The target was bacterial ribosomal RNA large subunit methyltransferase H.

Target sequence: MKLQLIAVGHKMPDWINAGYADYVRRMPGDLQLALTEIKPGHRVAGADGARARQLEAARILAAITPGAVRVVLDERGTQATTRELAGWLENWMGEGLTPAFVIGGADGLDDSVKAGAGKLFGLSRLTLPHALARVILAEQLYRAACIIKGHPYHRD

Starting minibinder sequence: GEEELEEIEELFEELDAIEEQAEEVAEEEDQEEAAIIKRLNAIFRRLARRFVRRGKLRLARQTLRALIRFARVQLAKLRAAKRARQ

The predicted pose of the binder on its target:
Amino acid sequence: MKLQLIAVGHKMPDWINAGYADYVRRMPGDLQLALTEIKPGHRVAGADGARARQLEAARILAAITPGAVRVVLDERGTQATTRELAGWLENWMGEGLTPAFVIGGADGLDDSVKAGAGKLFGLSRLTLPHALARVILAEQLYRAACIIKGHPYHRD
Amino acid sequence: GEEELEEIEELFEELDAIEEQAEEVAEEEDQEEAAIIKRLNAIFRRLARRFVRRGKLRLARQTLRALIRFARVQLAKLRAAKRARQ
Repeated sequence: MKLQLIAVGHKMPDWINAGYADYVRRMPGDLQLALTEIKPGHRVAGADGARARQLEAARILAAITPGAVRVVLDERGTQATTRELAGWLENWMGEGLTPAFVIGGADGLDDSVKAGAGKLFGLSRLTLPHALARVILAEQLYRAACIIKGHPYHRD
Repeated sequence: GEEELEEIEELFEELDAIEEQAEEVAEEEDQEEAAIIKRLNAIFRRLARRFVRRGKLRLARQTLRALIRFARVQLAKLRAAKRARQ
């Protein structure tokens, strides 16, 4: 199973890129994680960001692998333990499905991206900077993979 | 070098202090938020320690500074919420 991550944001700080890559390198070969970065939409001062979200939505929807299970990261989404996340991955693997995780930019995601989601997933009730979200998600997916493979790291 | 390692240890100590203060301020209605903060700190502390073990001291420092900034914002929110309840 190939895991897709679609994240709004370009030119991330070096420590974000290195932290993300560190977890990706640890992923099992049958649970590989691939990143697609989406260029942020232009922000207008004093605007609510809806236009930027709509531009990003078009790019996000075009990047999702056809037939993928869309998993939208949203602070109001379903929270899950690492063991529950491992269960989701196992179910998708058994059904021959591929998840596409979606992380929005600074102003979140347009409703068109959320409306078609198979799941809304909450990493945290706290509003996270979008750059941290990709490292946290990669860590959680690695821990879930450890649970699936019976490796000791899953306890955290 | 040695100066960088000392700075990194100071940053770990600062993060520990912020986490301790957050635990002291957090009330029963704050427990979910406090648990999330603690979990995020654990993730990024582990990452920073891995960077140190690999000799990537600049990345470790950048990671810890970013985490401290986030943790300070969350501590300020906990303090404001406590004041609002008094």

None of these binders was made or assayed, and all structures and effects on binding are predictions.

## Mutant 1

The binder swap p.Leu67Ile, in helix 3, was predicted to boost binding greatly. Neither leucine nor isoleucine made steady contact with the target, although binder Arg39 gained a hydrogen bond to the backbone of target Leu123. The β-branched side chain may have adjusted the packing of the binder's helices, but the contacts did not explain so large a gain. This mutant became the running best.

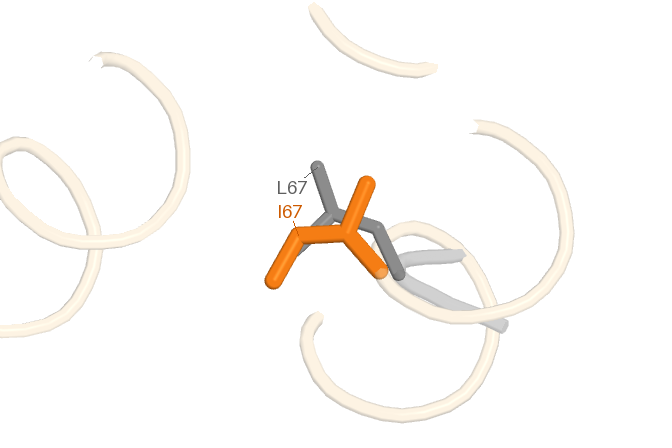
Close-up of p.Leu67Ile, with the old side chain in gray and the new one in orange; target residues, blue elsewhere, were too distant to draw. Only one of the repeated predictions is pictured each time, with dashes for its possible hydrogen bonds; some don't hold up in repeat predictions, and the text doesn't count them.

## Mutant 2

In helix 3, p.Ala66Val was computed to be unfavorable. Valine rested against target Trp15 as alanine had, but binder Phe70 lost contact with target Leu132, and binder Arg39 moved its hydrogen bond from target Leu123 to Gln140. The added bulk may have held the helix away from the target. Alanine was retained.

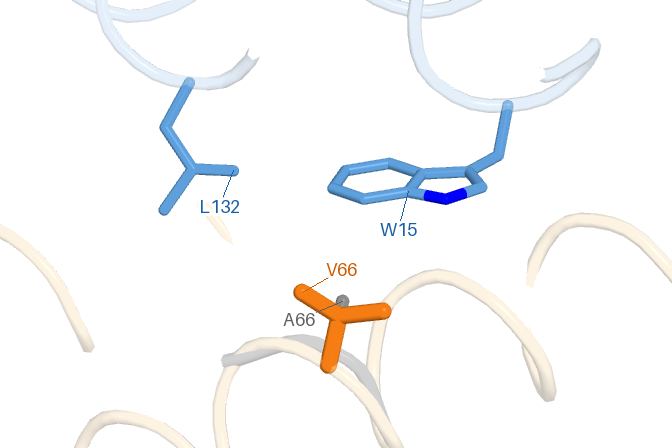
The p.Ala66Val swap beside target Trp15 and Leu132.

## Mutant 3

The charge reversal p.Arg39Glu, in helix 2, was predicted to be tolerated, without benefit. The hydrogen bond to the backbone of target Leu123 disappeared, and glutamate only grazed target Gln140. That bond therefore seemed to contribute little. The swap was not kept.

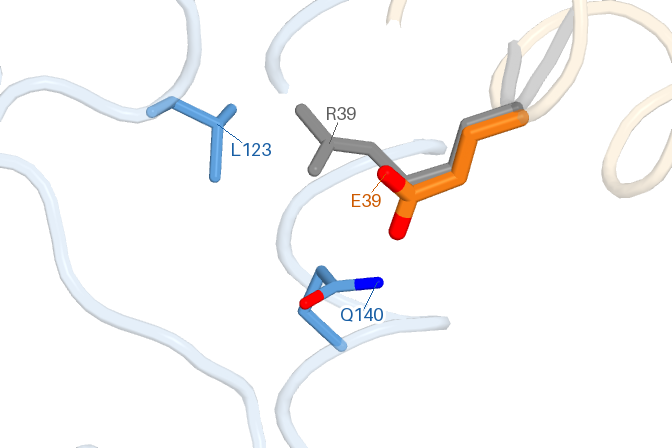
The p.Arg39Glu swap with target Leu123 and Gln140.

## Mutant 4

Together, p.Glu33Met and p.Ile36Asn in helix 2 were computed to be neutral. Both positions still lay against target Leu126, but asparagine lacked isoleucine's contact with target Arg125, and binder Arg39 lost its bond to target Leu123. This patch appeared to accept an exchange of polar and nonpolar side chains. Neither swap was carried forward.

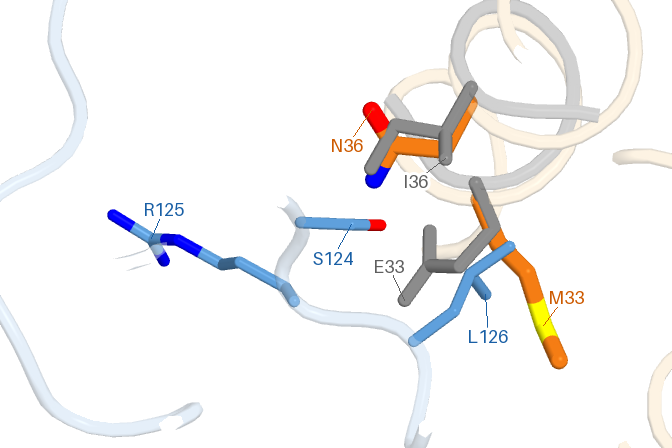
The p.Ile36Asn and p.Glu33Met swaps near target Ser124, Arg125 and Leu126.

## Mutant 5

Combining p.Arg58Asn and p.Gln62Asn in helix 3 left predicted binding essentially unchanged. Position 58 gave up its salt bridge to target Asp14, while the shorter amide at 62 still reached target Trp15. The bond from binder Arg39 to target Leu123 was again lost. The salt bridge thus appeared dispensable, and the running best stood.

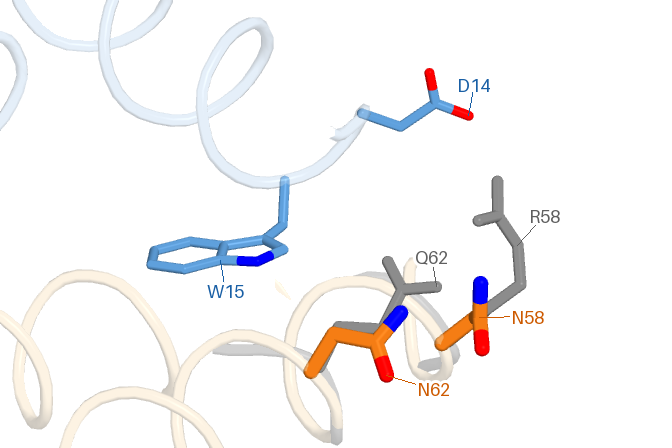
The p.Gln62Asn and p.Arg58Asn swaps with target Asp14 and Trp15.

## Mutant 6

The helix 2 swap p.Ile36Ala was predicted to improve binding. Isoleucine had touched Arg125 and Leu126 in a target loop, whereas alanine met only Leu126. Alanine favors helices, and its small side chain may have fitted more easily beside the loop. Asparagine, a poorer helix former, had also shed the Arg125 contact in mutant 4 without a gain, so that loss alone was an unlikely explanation. Ala36 entered the running best.

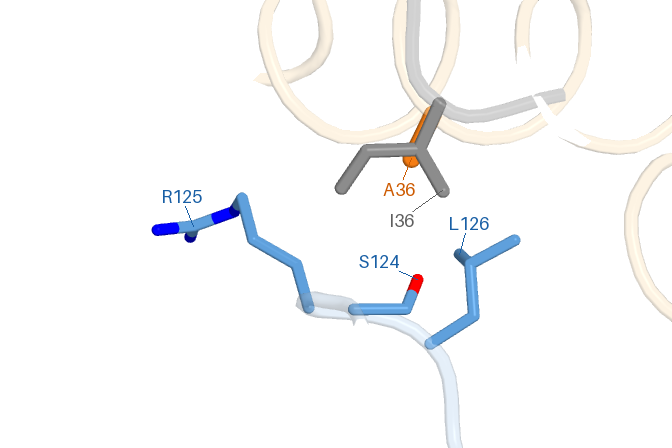
The p.Ile36Ala swap beside target Ser124, Arg125 and Leu126.

## Mutant 7

Pairing p.Leu40Ile in helix 2 with p.Ala66Gly in helix 3 was predicted to be advantageous. Isoleucine preserved the nonpolar contact with target Ile136. Glycine only brushed target Trp15, on which alanine had rested, and binder Leu59 gained contact with target Ala18. Extra room for the tryptophan would agree with the valine result in mutant 2, but neither swap was tried alone, so neither could be credited. Both were carried forward.

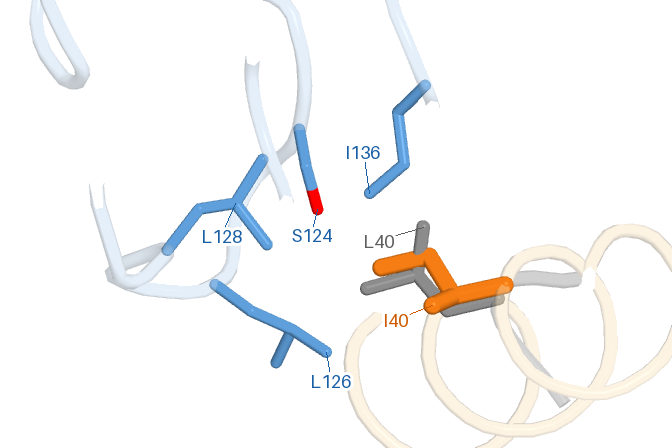
The p.Leu40Ile swap among target Ser124, Leu126, Leu128 and Ile136.

## Mutant 8

The combination of p.Glu32Asp in helix 2 and p.Thr63Tyr in helix 3 was predicted to impair binding. Aspartate maintained the contact and salt bridge with target Arg125. Tyrosine kept threonine's contact with target Trp15, reached Gly19, and hydrogen-bonded to the target backbone at Trp15, Ile16 and Gly19. Binder Phe51 also met Gly19, but binder Phe44 parted from Trp15 and binder Leu59 from target Asp14. The large ring may have disturbed packing worth more than its new bonds, although the aspartate could have contributed. Both swaps were dropped.

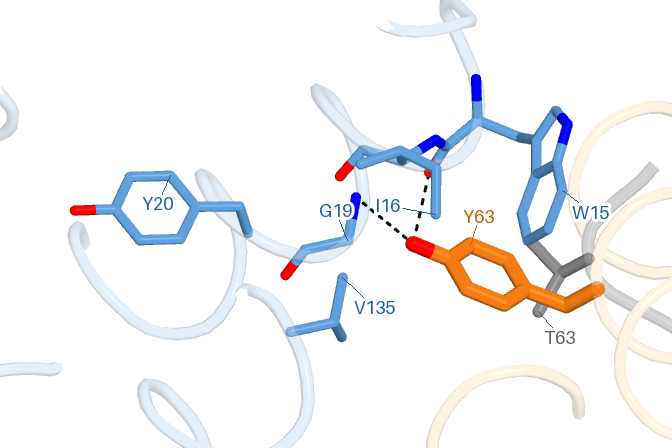
The p.Thr63Tyr swap with target Trp15, Ile16, Gly19, Tyr20 and Val135.

## Mutant 9

In helix 3, p.Gln62Asn with p.Lys77Arg was computed to make little difference. Asparagine stayed against target Trp15, and arginine, like lysine, only skimmed target Thr127. A new salt bridge between binder Arg46 and target Asp156 brought no evident benefit. The running best was unchanged.

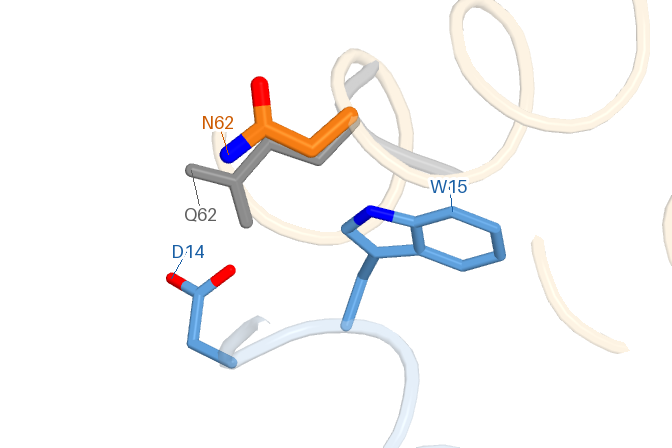
The p.Gln62Asn swap next to target Asp14 and Trp15.

## Mutant 10

The swaps p.Arg45Lys in helix 2 and p.Gln62Lys in helix 3 were predicted to be tolerated, with no gain. Position 45 had no stable target contact in either form. Lys62 preserved the contact with target Trp15 and added a salt bridge to target Asp14. As in mutant 5, charge pairing with Asp14 seemed to matter little. Neither swap was retained.

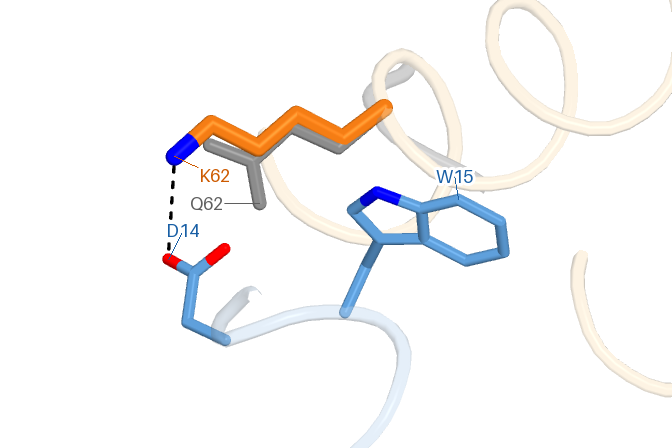
The p.Gln62Lys swap next to target Asp14 and Trp15.

## Mutant 11

No appreciable change in binding was predicted for p.Arg46Phe in helix 2. Arginine had formed a salt bridge with target Glu139 and a hydrogen bond with Tyr153, while lying near the target's positively charged Arg143. Phenylalanine made only glancing contact with target Tyr23 and Asp156. Binder Ile43 newly met target Ile136, and binder Arg50 paired with Asp156. These contacts and the relief of repulsion may have offset the lost bonds. Arg46 was kept.

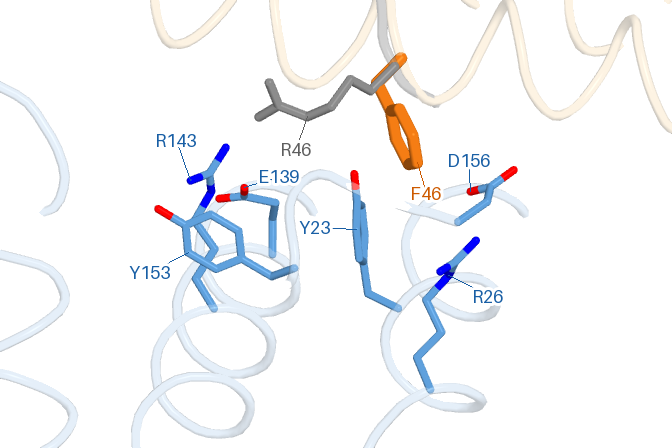
The p.Arg46Phe swap amid target Tyr23, Arg26, Glu139, Arg143, Tyr153 and Asp156.

## Mutant 12

The helix 2 swap p.Ile43Leu was computed to be neutral. Leucine still lay along target Glu139 and also reached Ile136, while binder Ile37 came against target Leu126. Either isomer apparently filled this space adequately, and the additional contacts gave no predicted advantage. Isoleucine remained.

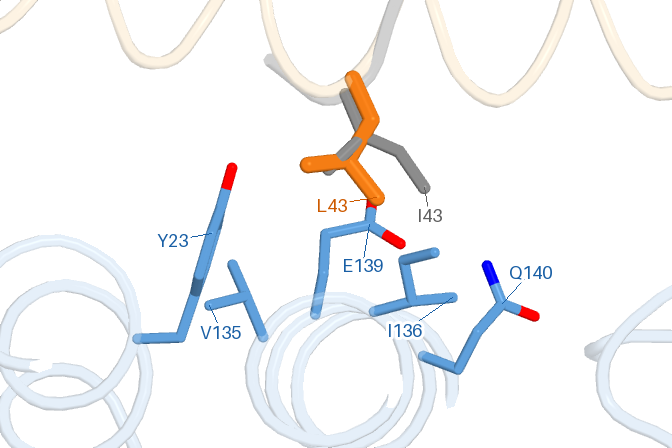
The p.Ile43Leu swap with target Tyr23, Val135, Ile136, Glu139 and Gln140.

## Mutant 13

With p.Arg54Tyr in helix 2, predicted binding stayed level with the running best. Arginine had paired with target Asp22 while sitting close to the like charge of target Arg25. Tyrosine instead hydrogen-bonded to target Asp22 and Arg26, and binder Ile43 gained contact with target Ile136. A neutral hydroxyl seemed to suit this patch of mixed charge about equally well. The swap was not adopted.

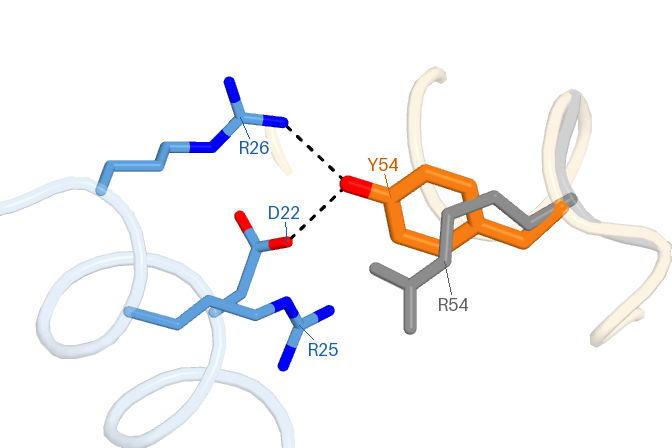
The p.Arg54Tyr swap facing target Asp22, Arg25 and Arg26.

## Mutant 14

A mutant carrying p.Glu32Leu and p.Phe51Met, both in helix 2, was predicted to bind much like the running best. Leucine stayed against target Arg125 but could not form glutamate's salt bridge. Phenylalanine had rested on target Ala18, whereas methionine lightly touched Trp15, Ala18 and Gly19. Binder Ile43 again reached target Ile136. Neither the salt bridge nor the ring appeared essential in this combination, and the swaps were set aside.

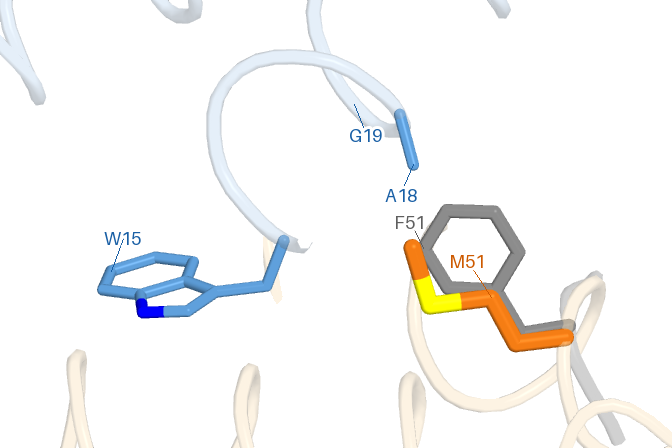
The p.Phe51Met swap near target Trp15, Ala18 and Gly19.

## Mutant 15

Introducing p.Gly66Leu and p.Gln74Tyr into helix 3 was predicted to be severely damaging. Leucine pressed against target Trp15, which glycine had scarcely touched, and tyrosine kept glutamine's contact with target Leu126. Binder Ile37 also reached Leu126, but binder Leu59 separated from target Ala18 and binder Phe70 from target Leu132. Valine at 66 had removed the same Phe70 contact, suggesting that bulk here wedged helix 3 away from the target. A contribution from Tyr74 could not be excluded. Both swaps were discarded.

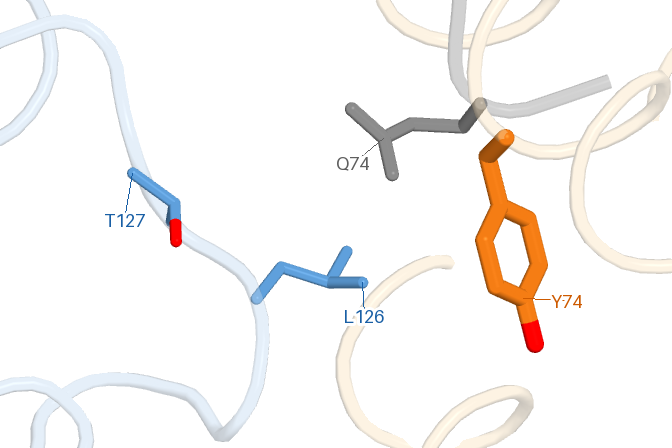
The p.Gln74Tyr swap beside target Leu126 and Thr127.

## Mutant 16

In helix 2, p.Glu33Phe was computed to be neither favorable nor unfavorable. The ring lay against target Leu126 as glutamate had, and binder Ile43 gained contact with target Ile136. Together with the methionine in mutant 4, this suggested that position 33 gained little from being nonpolar. Glutamate was retained.

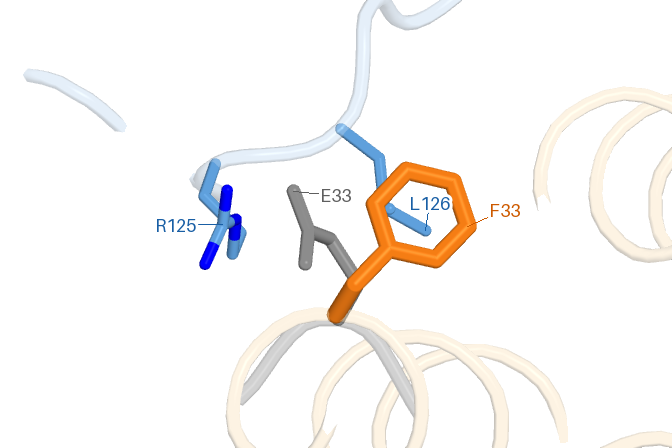
The p.Glu33Phe swap with target Arg125 and Leu126.

## Mutant 17

The helix 3 swap p.Leu59Ile was predicted to be tolerated, without improvement. Isoleucine held the contacts with target Asp14 and Trp15 but no longer reached Ala18, while binder Ile43 met target Ile136. The Ala18 contact thus seemed minor or easily compensated. The running best stood.

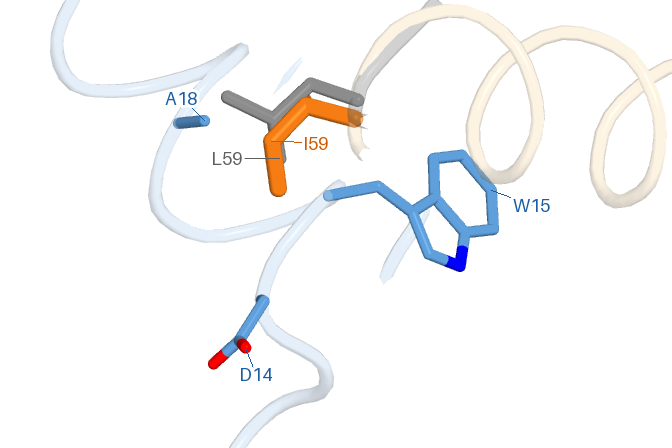
The p.Leu59Ile swap with target Asp14, Trp15 and Ala18.

## Final design and target preferences

The best design overall was mutant 7, which carried p.Ile36Ala, p.Leu40Ile, p.Ala66Gly and p.Leu67Ile. It was predicted to bind far better than the starting design, and its interface was modelled with confidence.

Final sequence: GEEELEEIEELFEELDAIEEQAEEVAEEEDQEEAAAIKRINAIFRRLARRFVRRGKLRLARQTLRGIIRFARVQLAKLRAAKRARQ

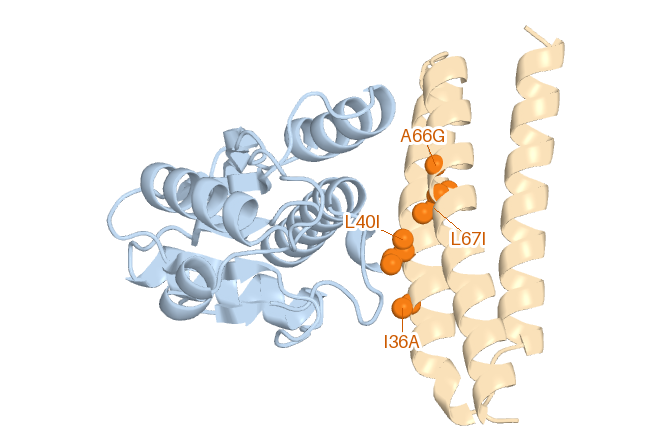
The final complex, with the target in pale blue, the binder in pale orange and side chains that differ from the start as orange spheres.

The predictions favored a largely nonpolar face on binder helices 2 and 3. Binder Phe44 lay against target Trp15, Leu132, Val135 and Ile136, and binder Phe70 against target Leu126, Leu128, Pro129 and Leu132. Neither was varied, but one or the other lost a contact in every unfavorable mutant. Aliphatic side chains at binder positions 40, 43, 47 and 59 extended this face. Isoleucine was strongly preferred to leucine at 67, despite having no steady target contact.

Small side chains were favored at binder position 36, beside target Leu126, and at 66, beside target Trp15. Alanine served at 36, and glycine at 66 in combination with Ile40. Binder Glu32 paired with target Arg125, Arg46 with target Glu139, and Arg50 and Arg54 with target Asp22, although positions 32, 46 and 54 also accepted uncharged residues. The predictions chiefly argued against crowding target Trp15, as seen with valine at 66 and suggested by the double mutants with leucine at 66 or tyrosine at 63.